# Fitting a minibinder to a Corynebacterium PE family protein

A phenylalanine on one of the target's helices, surrounded by aliphatic side chains, was the landmark of this site. The target was a PE family protein from Corynebacterium, possibly a single domain of it, and the binder was a 71-residue, four-helix miniprotein. All structures and binding outcomes here were predictions, with no experiment behind them.

Target sequence: MTSGRIQVDVPVARSLLGDLQREADTQIRVHNADIPQVSAGALGRDFGEYEQRLAAAFGRLHDRIARQIVNVKEAAAAADADVALIAAVDVDNAGGFGGQR

Starting binder: MIKKFFKDLKSVLDDDGDEVIDLLKELAEKRDDGGTDELIQYMKQAEDNQISPKFEKKIIETLEYFEEENQ

Folding the sequences together gives this model.
């Protein structure tokens, strides 16, 4: 119970988390530019209700995926902050600061 | 924080319900007269609005690193 300590290679962990954040930023921009469309009448005259249901479902899908991309970015940023804190603690320990004088 | 990190990323990978795909299947069953090209276009649009395979791979790669280091 000595820890909730993360045991990671700090530069590698931060590189992976940084890459994930940058990819999430790219995906946010791509996703926001790709708005789903349902054309009136594309399914035929008798399927207008299905077109409305489909448009609503695409809207819900688009919103859900947008939130998931942001959630990944935020989770990666929070984990990176934790890794940075671990690195700062390791520096203190390496300085031989194990006791009072 | 790392525990929440695993939960958040795994929940993205486990999101498997797709209202759009289910509706398109229902529609395909009801249309006897054609319109297959429109349904294929909408299926492609639904796939394009999912988490991309490239992004998904990056998520998995990151999760696997942290899982290995914390076993």
């Amino acid at each position: 119970m000595t820890s909730g300590r993360i045991q990671v290679d700090v530069p590698v962990a931060r590189s992976l988390l940084g890459d994930l954040q940058r990819e999430a930023d790219t995906q946010i921009r791509v996703h926001n530019a790709d708005i789903p469309q349902v054309s009136a009448g594309a399914l035929g005259r008798d399927f207008g209700e299905y077109e409305q249901r489909l448009a609503a479902a695409f809207g819900r899908l688009h919103d859900r995926i947008a939130r998931q991309i942001v959630n990944v970015k935020e989770a990666a940023a929070a984990a990176d902050a934790d890794v940075a804190l671990i690195a700062a603690v390791d520096v203190d320990n390496a300085g031989g600061f194990g006791g009072q004088r | 924080m790392i525990k929440k990190f695993f939960k958040d990323l795994k929940s993205v990978l486990d999101d498997d319900g797709d209202e759009v795909i289910d509706l398109l299947k229902e529609l395909a069953e009801k249309r006897d007269d054609g319109g297959t090209d429109e349904l294929i276009q909408y299926m492609k649009q639904a796939e394009d609005n999912q988490i991309s395979p490239k992004f998904e791979k990056k998520i998995i790669e990151t999760l696997e690193y942290f899982e290995e280091e914390n076993q």

That phenylalanine was target Phe58. Each mutant was built on the baseline, meaning the best design so far, and compared with it. Every edit refers to a binder position.

## The binder's third and fourth helices

The first mutant combined Tyr42Arg, Tyr65Leu and Phe66Ile, and by the model's reckoning it was a far weaker binder than the baseline. Binder Tyr42, in helix 3, had rested against target Val38, Leu43, Leu54 and Phe58 and hydrogen-bonded to the Ser39 backbone. In helix 4, Tyr65 and Phe66 had covered the target's Val8 to Leu17 stretch. The mutant could not be placed reliably, plausibly because it removed aromatic rings from two nonpolar patches at once.

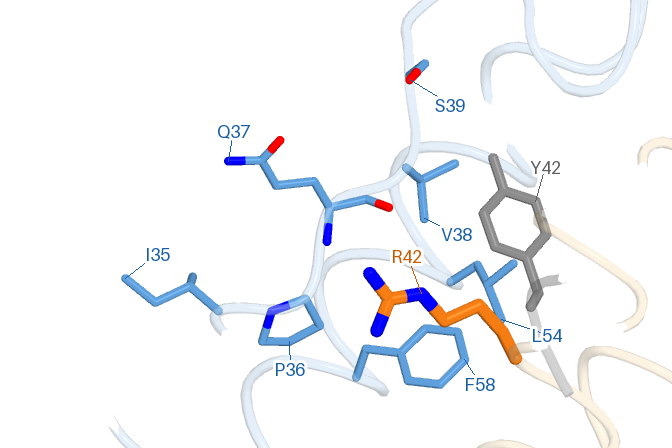
Tyr42Arg near target Val38, Ser39, Leu54 and Phe58, with the old side chain gray, the new one orange and target residues blue. These views use one predicted model apiece and draw its polar contacts as dashes; the discussion ignores those that don't recur across predictions.

With Asp48Leu installed, the binder was predicted to be inferior. This helix 3 position only grazed target Asp34, before and after. Removing an acid near another acid might have seemed helpful, and the contacts did not explain the loss.

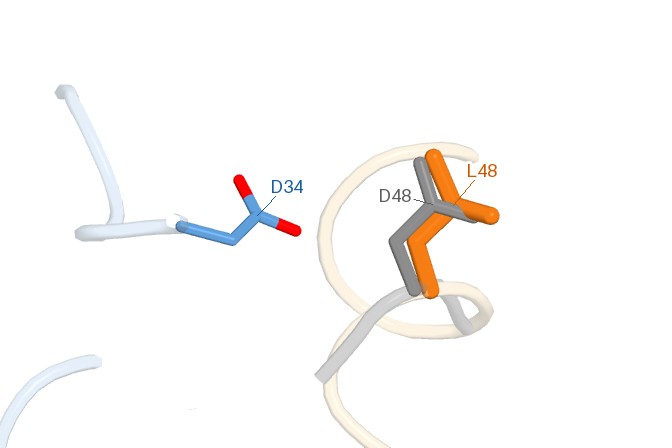
Asp48Leu beside target Asp34.

Gln45Tyr, Gln50Asp and Lys58Trp together were expected to weaken binding severely. Binder Gln45 had lain against target Pro36 and Phe58, loop residue Gln50 had skimmed Leu61 and Ile65, and helix 4's Lys58 had met Asp19 and Leu20. No dependable binding geometry emerged. The bulky rings may have crowded the interface, or the new acid may have suited its nonpolar neighbors poorly.

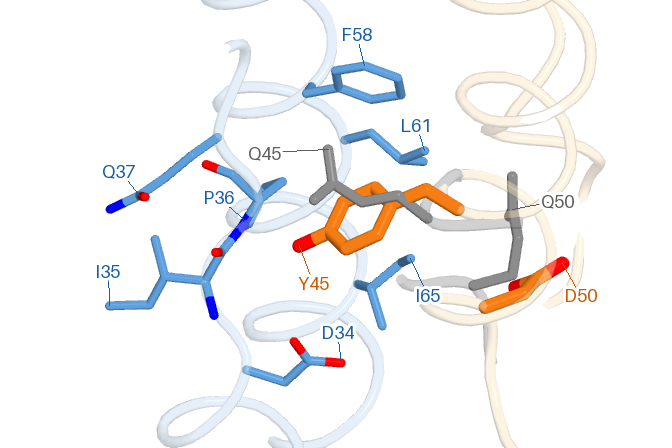
Gln45Tyr and Gln50Asp near target Pro36, Phe58, Leu61 and Ile65.

Predicted affinity after Glu26Met, Asn49Glu and Phe55Val stood far below that of the baseline. Binder Glu26, in helix 2, had formed a salt bridge with target Arg53 and a hydrogen bond with Tyr50, neither of which methionine could replace. Asn49 had touched target Pro36 and Leu61, while Phe55 had filled the space among Leu20, Glu23, Ala24, Gln27, Ile69 and Val72. This complex was also too uncertain to read, leaving each edit a suspect.

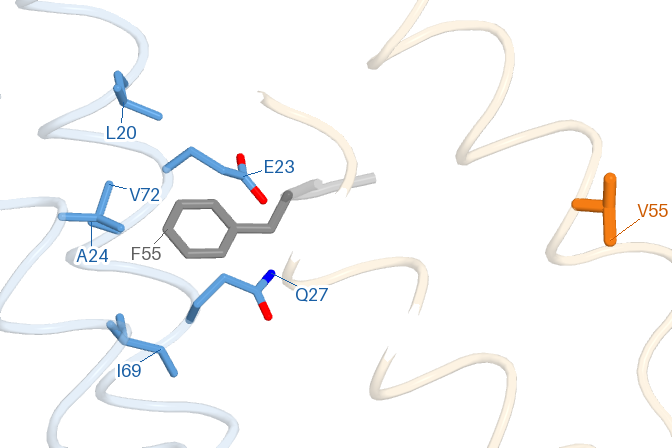
Phe55Val, laid onto the earlier design's pose, among target Leu20, Glu23, Ala24, Gln27, Ile69 and Val72.

In the mutant with Tyr42Lys, Phe55Ile and Glu69Pro, binding was predicted to be badly compromised. Binder Lys42 merely brushed target Gln37 and Ser39, abandoning the tyrosine's nonpolar partners. Ile55 kept target Glu23, Ala24 and Gln27 but lost Leu20, Ile69 and Val72, suggesting it was too short for the cavity. Pro69 gave up a marginal contact and may have disturbed helix 4. The starting design remained the baseline.

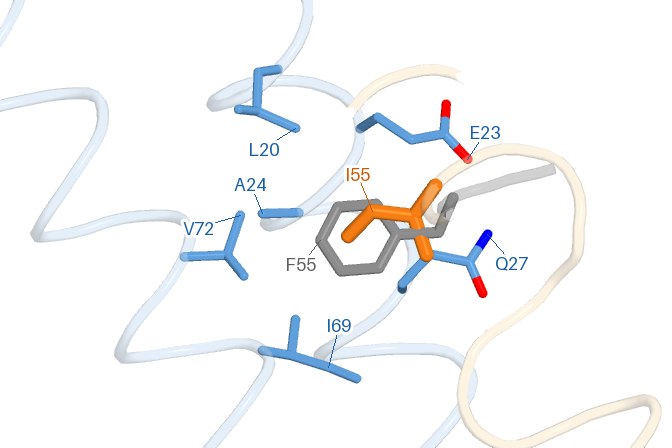
Phe55Ile among target Leu20, Glu23, Ala24, Gln27, Ile69 and Val72.

## Around target Leu43, Phe47 and Phe58

By the model's reckoning, the Leu27Ile mutant was a stronger binder than the baseline, and it took over that role. Both side chains sat in helix 2 against target Leu43, Phe47 and Tyr50. Nearby, binder Lys30 gained contact with Phe47, while Arg31 lost its hydrogen bond to the Leu43 backbone. With the same partners at position 27, the benefit presumably came from isoleucine's branching fitting this patch better.

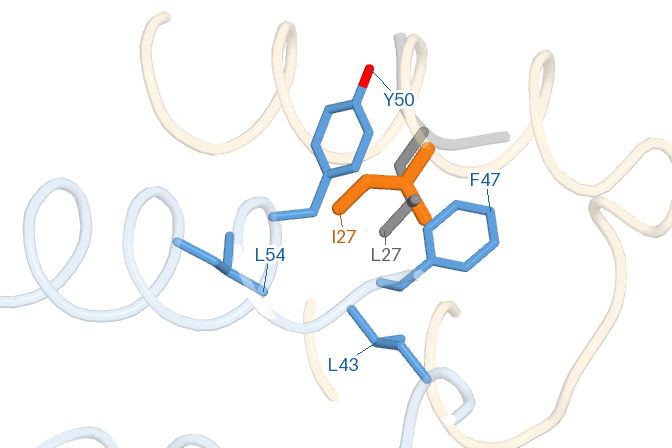
Leu27Ile with target Leu43, Phe47, Tyr50 and Leu54.

With Lys30Tyr, Tyr42Met and Lys54Tyr installed, the model judged the binder inferior. Binder Tyr30 reached the same target rings as the lysine had. Met42 held target Leu43 and Leu54 but let go of Val38, Phe58 and the Ser39 backbone. In helix 4, Tyr54 still touched target Glu23 but could not keep the salt bridge. Either loss could have outweighed the small gains elsewhere.

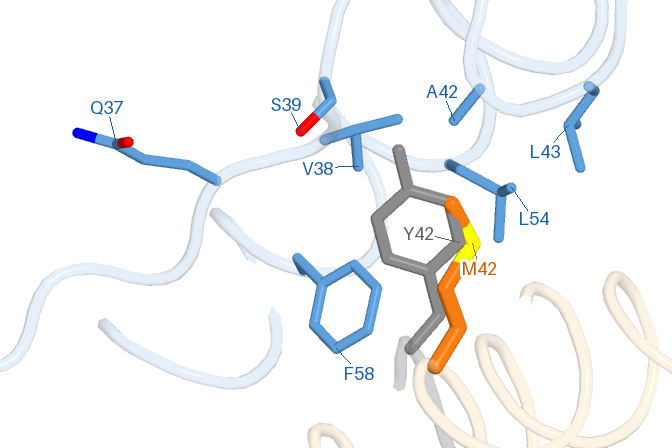
Tyr42Met near target Val38, Ser39, Leu43, Leu54 and Phe58.

Met1Ser, Asp8Val, Asp16Gly and Gln45Met were together expected to improve binding, and all were carried forward. Binder Ser1 hydrogen-bonded to target Asp82, which methionine had simply touched. In helix 1, Val8 settled against target Asn71 and Ala75, where aspartate had hardly reached. Met45 kept target Pro36 and Phe58 but gave up a hydrogen bond to the Gln37 backbone, and loop position 16 stayed clear of the target. Better nonpolar matching at 8 and 45 was a reasonable explanation, though neither was tested alone.

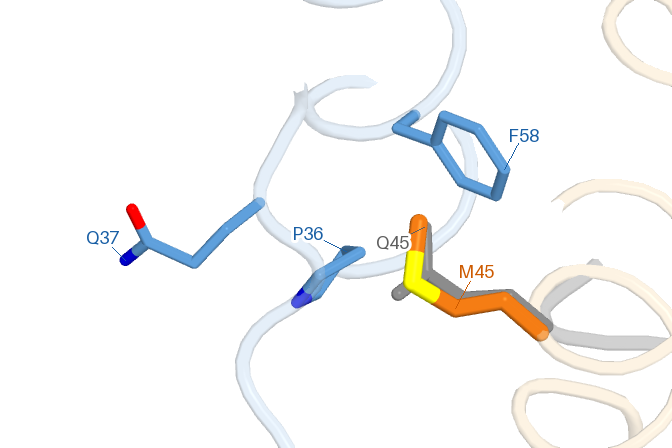
Gln45Met beside target Pro36, Gln37 and Phe58.

Predicted affinity after Glu38Tyr, Tyr42Trp and Ile51Leu stood about level with the baseline, so these edits were left behind. Binder Tyr38 touched target Ala42, as glutamate had, and loop residue 51 traded target Ile65 for Ile69. Trp42 lost the Ser39 hydrogen bond but kept the tyrosine's nonpolar partners and added Ala42. Beside the arginine, lysine and methionine mutants, this suggested that the pocket preferred an aromatic ring.

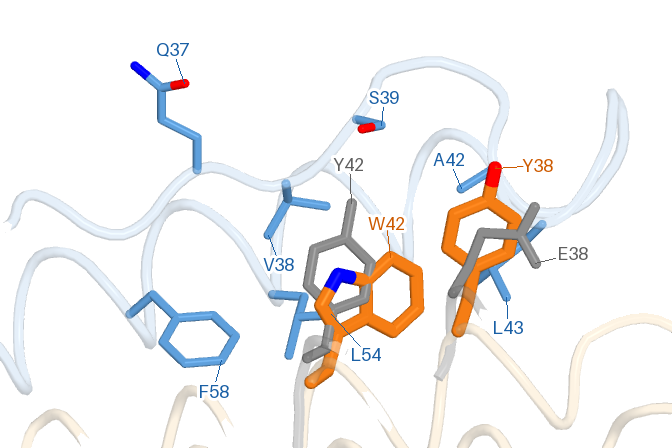
Tyr42Trp and Glu38Tyr near target Val38, Ala42, Leu43, Leu54 and Phe58.

## The loops facing target Leu61 and Ile65

The mutant carrying Asn49Thr, Gln50Leu and Lys58Leu was predicted to bind more tightly, and it became the baseline. Binder Thr49, at the end of helix 3, kept target Leu61 and exchanged Pro36 for His62. Leu50 made firm contact with Leu61, which glutamine had only skimmed. Binder Leu58 retained target Asp19 and Leu20 and added Glu23. Greasier side chains of moderate size seemed to suit these edges, although the credit belonged to the set.

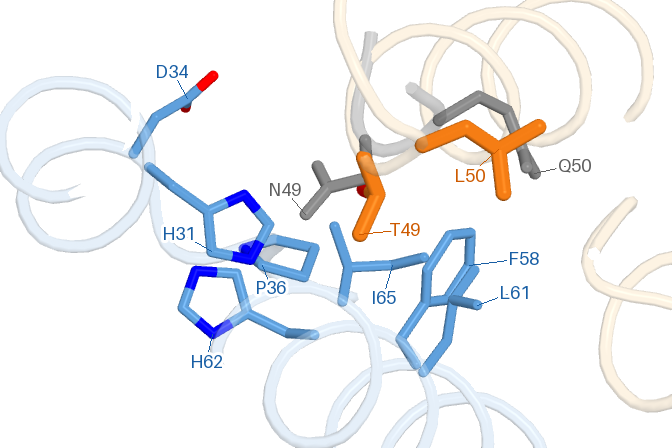
Asn49Thr and Gln50Leu near target Pro36, Leu61, His62 and Ile65.

By the model's reckoning, the Gly17Ala mutant was about as good a binder as the baseline, which stayed in place. The new methyl group, in the loop before helix 2, reached target Leu61, but binder Leu50 lost its contact with that same residue. The changes may simply have cancelled.

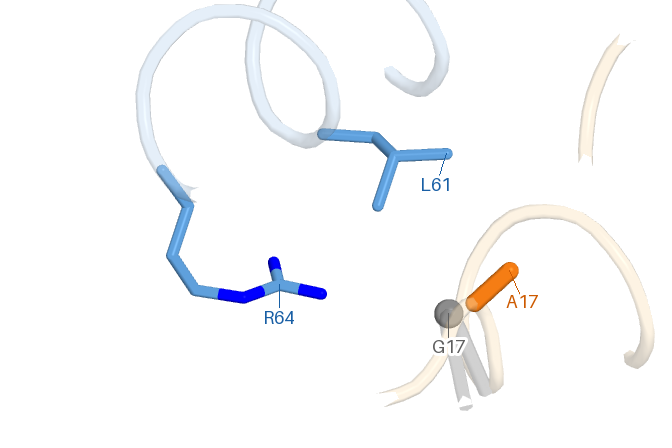
Gly17Ala beside target Leu61 and Arg64.

With Asp14Asn, Ile51Pro and Gln71Asn installed, the binder was predicted to be roughly equivalent, and the edits were not kept. Binder positions 14 and 71 had no lasting contact with the target either way. Pro51 leaned on target Ile65, which isoleucine by then only grazed, while binder Phe5 lost target Leu20 and Ala76. The loop apparently tolerated proline.

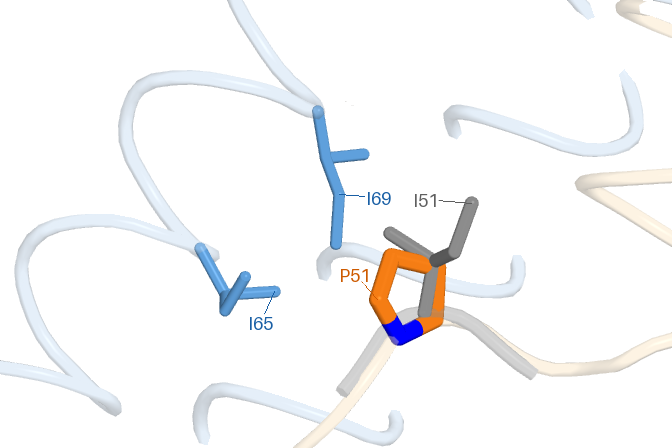
Ile51Pro near target Ile65 and Ile69.

Gly17Met, Ile51Phe and Lys54Asn were together expected to weaken binding. Binder Met17 scarcely reached target Leu61. Phe51 spread across target Ile65, Gln68 and Ile69, but binder Asp15 lost its hydrogen bond and contact with Gln68, perhaps displaced by the ring. Asn54 reduced the salt bridge with target Glu23 to a neutral hydrogen bond. The extra contacts at 51 did not add up to a better predicted interface.

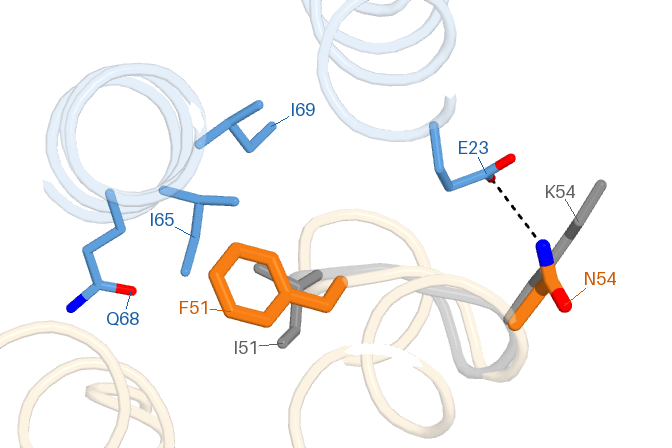
Ile51Phe and Lys54Asn with target Glu23, Ile65, Gln68 and Ile69.

## Target Gln68 and the N-terminal stretch

Predicted affinity after Glu69Lys stood roughly level with the baseline, which was retained. Near the end of helix 4, lysine reached target Val8, presumably through its aliphatic stem, where glutamate had no stable partner. Binder Phe5 meanwhile lost target Leu20.

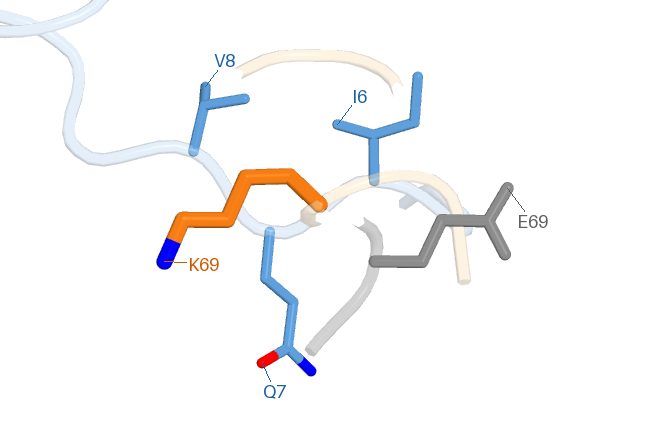
Glu69Lys near target Ile6, Gln7 and Val8.

Combining Val12Ala, Asp15Thr and Glu69Lys was predicted to improve binding, and this mutant became the baseline. Binder Ala12, in helix 1, kept target Gln68 but lost Val72. Loop residue Thr15 gave up the salt bridge to target Arg64, preserved the hydrogen bond to Gln68 and added contact with Ile65. Binder Ser11 also gained a hydrogen bond to Gln68. Since Glu69Lys alone had been neutral, the gain likely involved 12, 15 or both, perhaps by letting this corner sit closer.

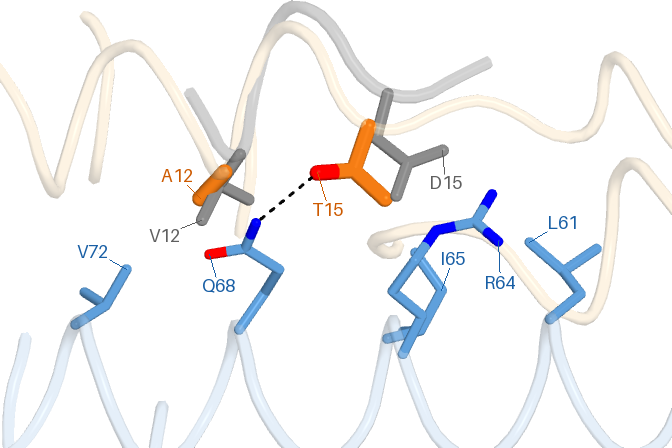
Asp15Thr and Val12Ala near target Arg64, Ile65, Gln68 and Val72.

By the model's reckoning, the mutant with Ala12Asn, Leu58Asn and Tyr65Phe was a far weaker binder than the baseline. Binder Asn12 regained target Val72, but Ser11 lost its bond to Gln68. Binder Asn58 barely reached target Glu23, leucine's partner. Without a hydroxyl, Phe65 lost the hydrogen bond to the target's Asp9 backbone, and binder residues 65, 66 and 69 all lost target Val8. That hydroxyl may have pinned the target's N-terminal loop, though the asparagines could also have been responsible.

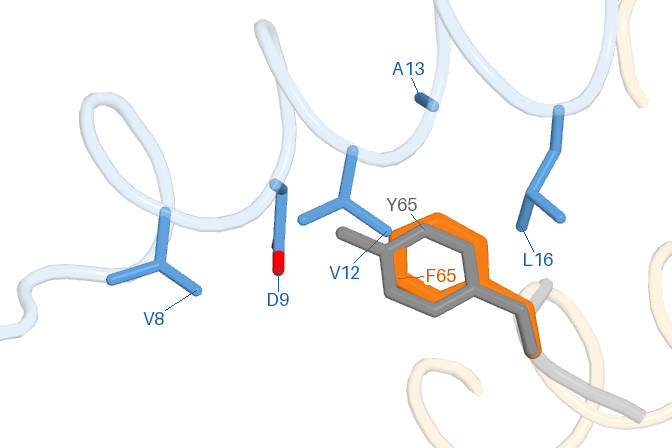
Tyr65Phe with target Val8, Asp9, Val12, Ala13 and Leu16.

## The whole interface

The best design carried Met1Ser, Asp8Val, Val12Ala, Asp15Thr, Asp16Gly, Leu27Ile, Gln45Met, Asn49Thr, Gln50Leu, Lys58Leu and Glu69Lys. It was predicted to bind far better than the starting design, with a confidently modelled interface.

Its sequence: SIKKFFKVLKSALDTGGDEVIDLLKEIAEKRDDGGTDELIQYMKMAEDTLISPKFEKLIIETLEYFEEKNQ

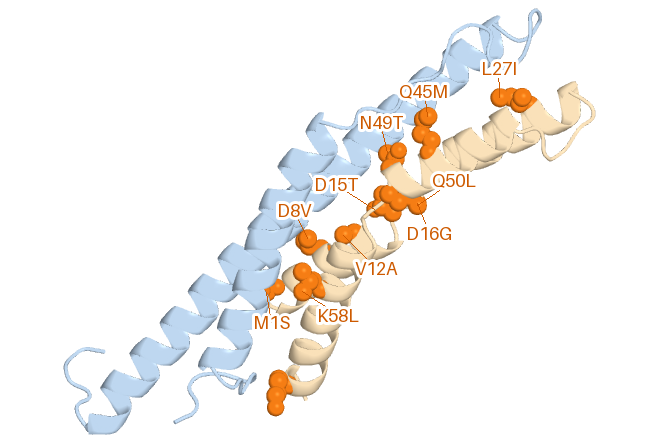
The final complex, with the target pale blue, the binder pale orange and side chains that differ from the start as orange spheres.

The predictions favored aromatic anchors on the binder: tyrosine or tryptophan at 42 against target Leu54 and Phe58, phenylalanine at 55 between Leu20 and Val72, and Tyr65 and Phe66 over the N-terminal stretch. Around these, they favored modest, mostly nonpolar side chains at binder positions 8, 27, 45, 49, 50 and 58. Only isoleucine at 27 showed a predicted benefit on its own.

The preferred polar contacts joined binder Glu26 to target Tyr50 and Arg53, Lys54 to Glu23, and Ser11 and Thr15 to Gln68, with a small alanine at binder position 12. Judging mostly from combined edits, the predictions argued against shrinking or charging the anchors, dropping the Tyr65 hydroxyl or the Lys54 charge, and putting large rings at binder positions 45, 51 or 58. They also disfavored leucine at 48, where there was almost no target surface within reach.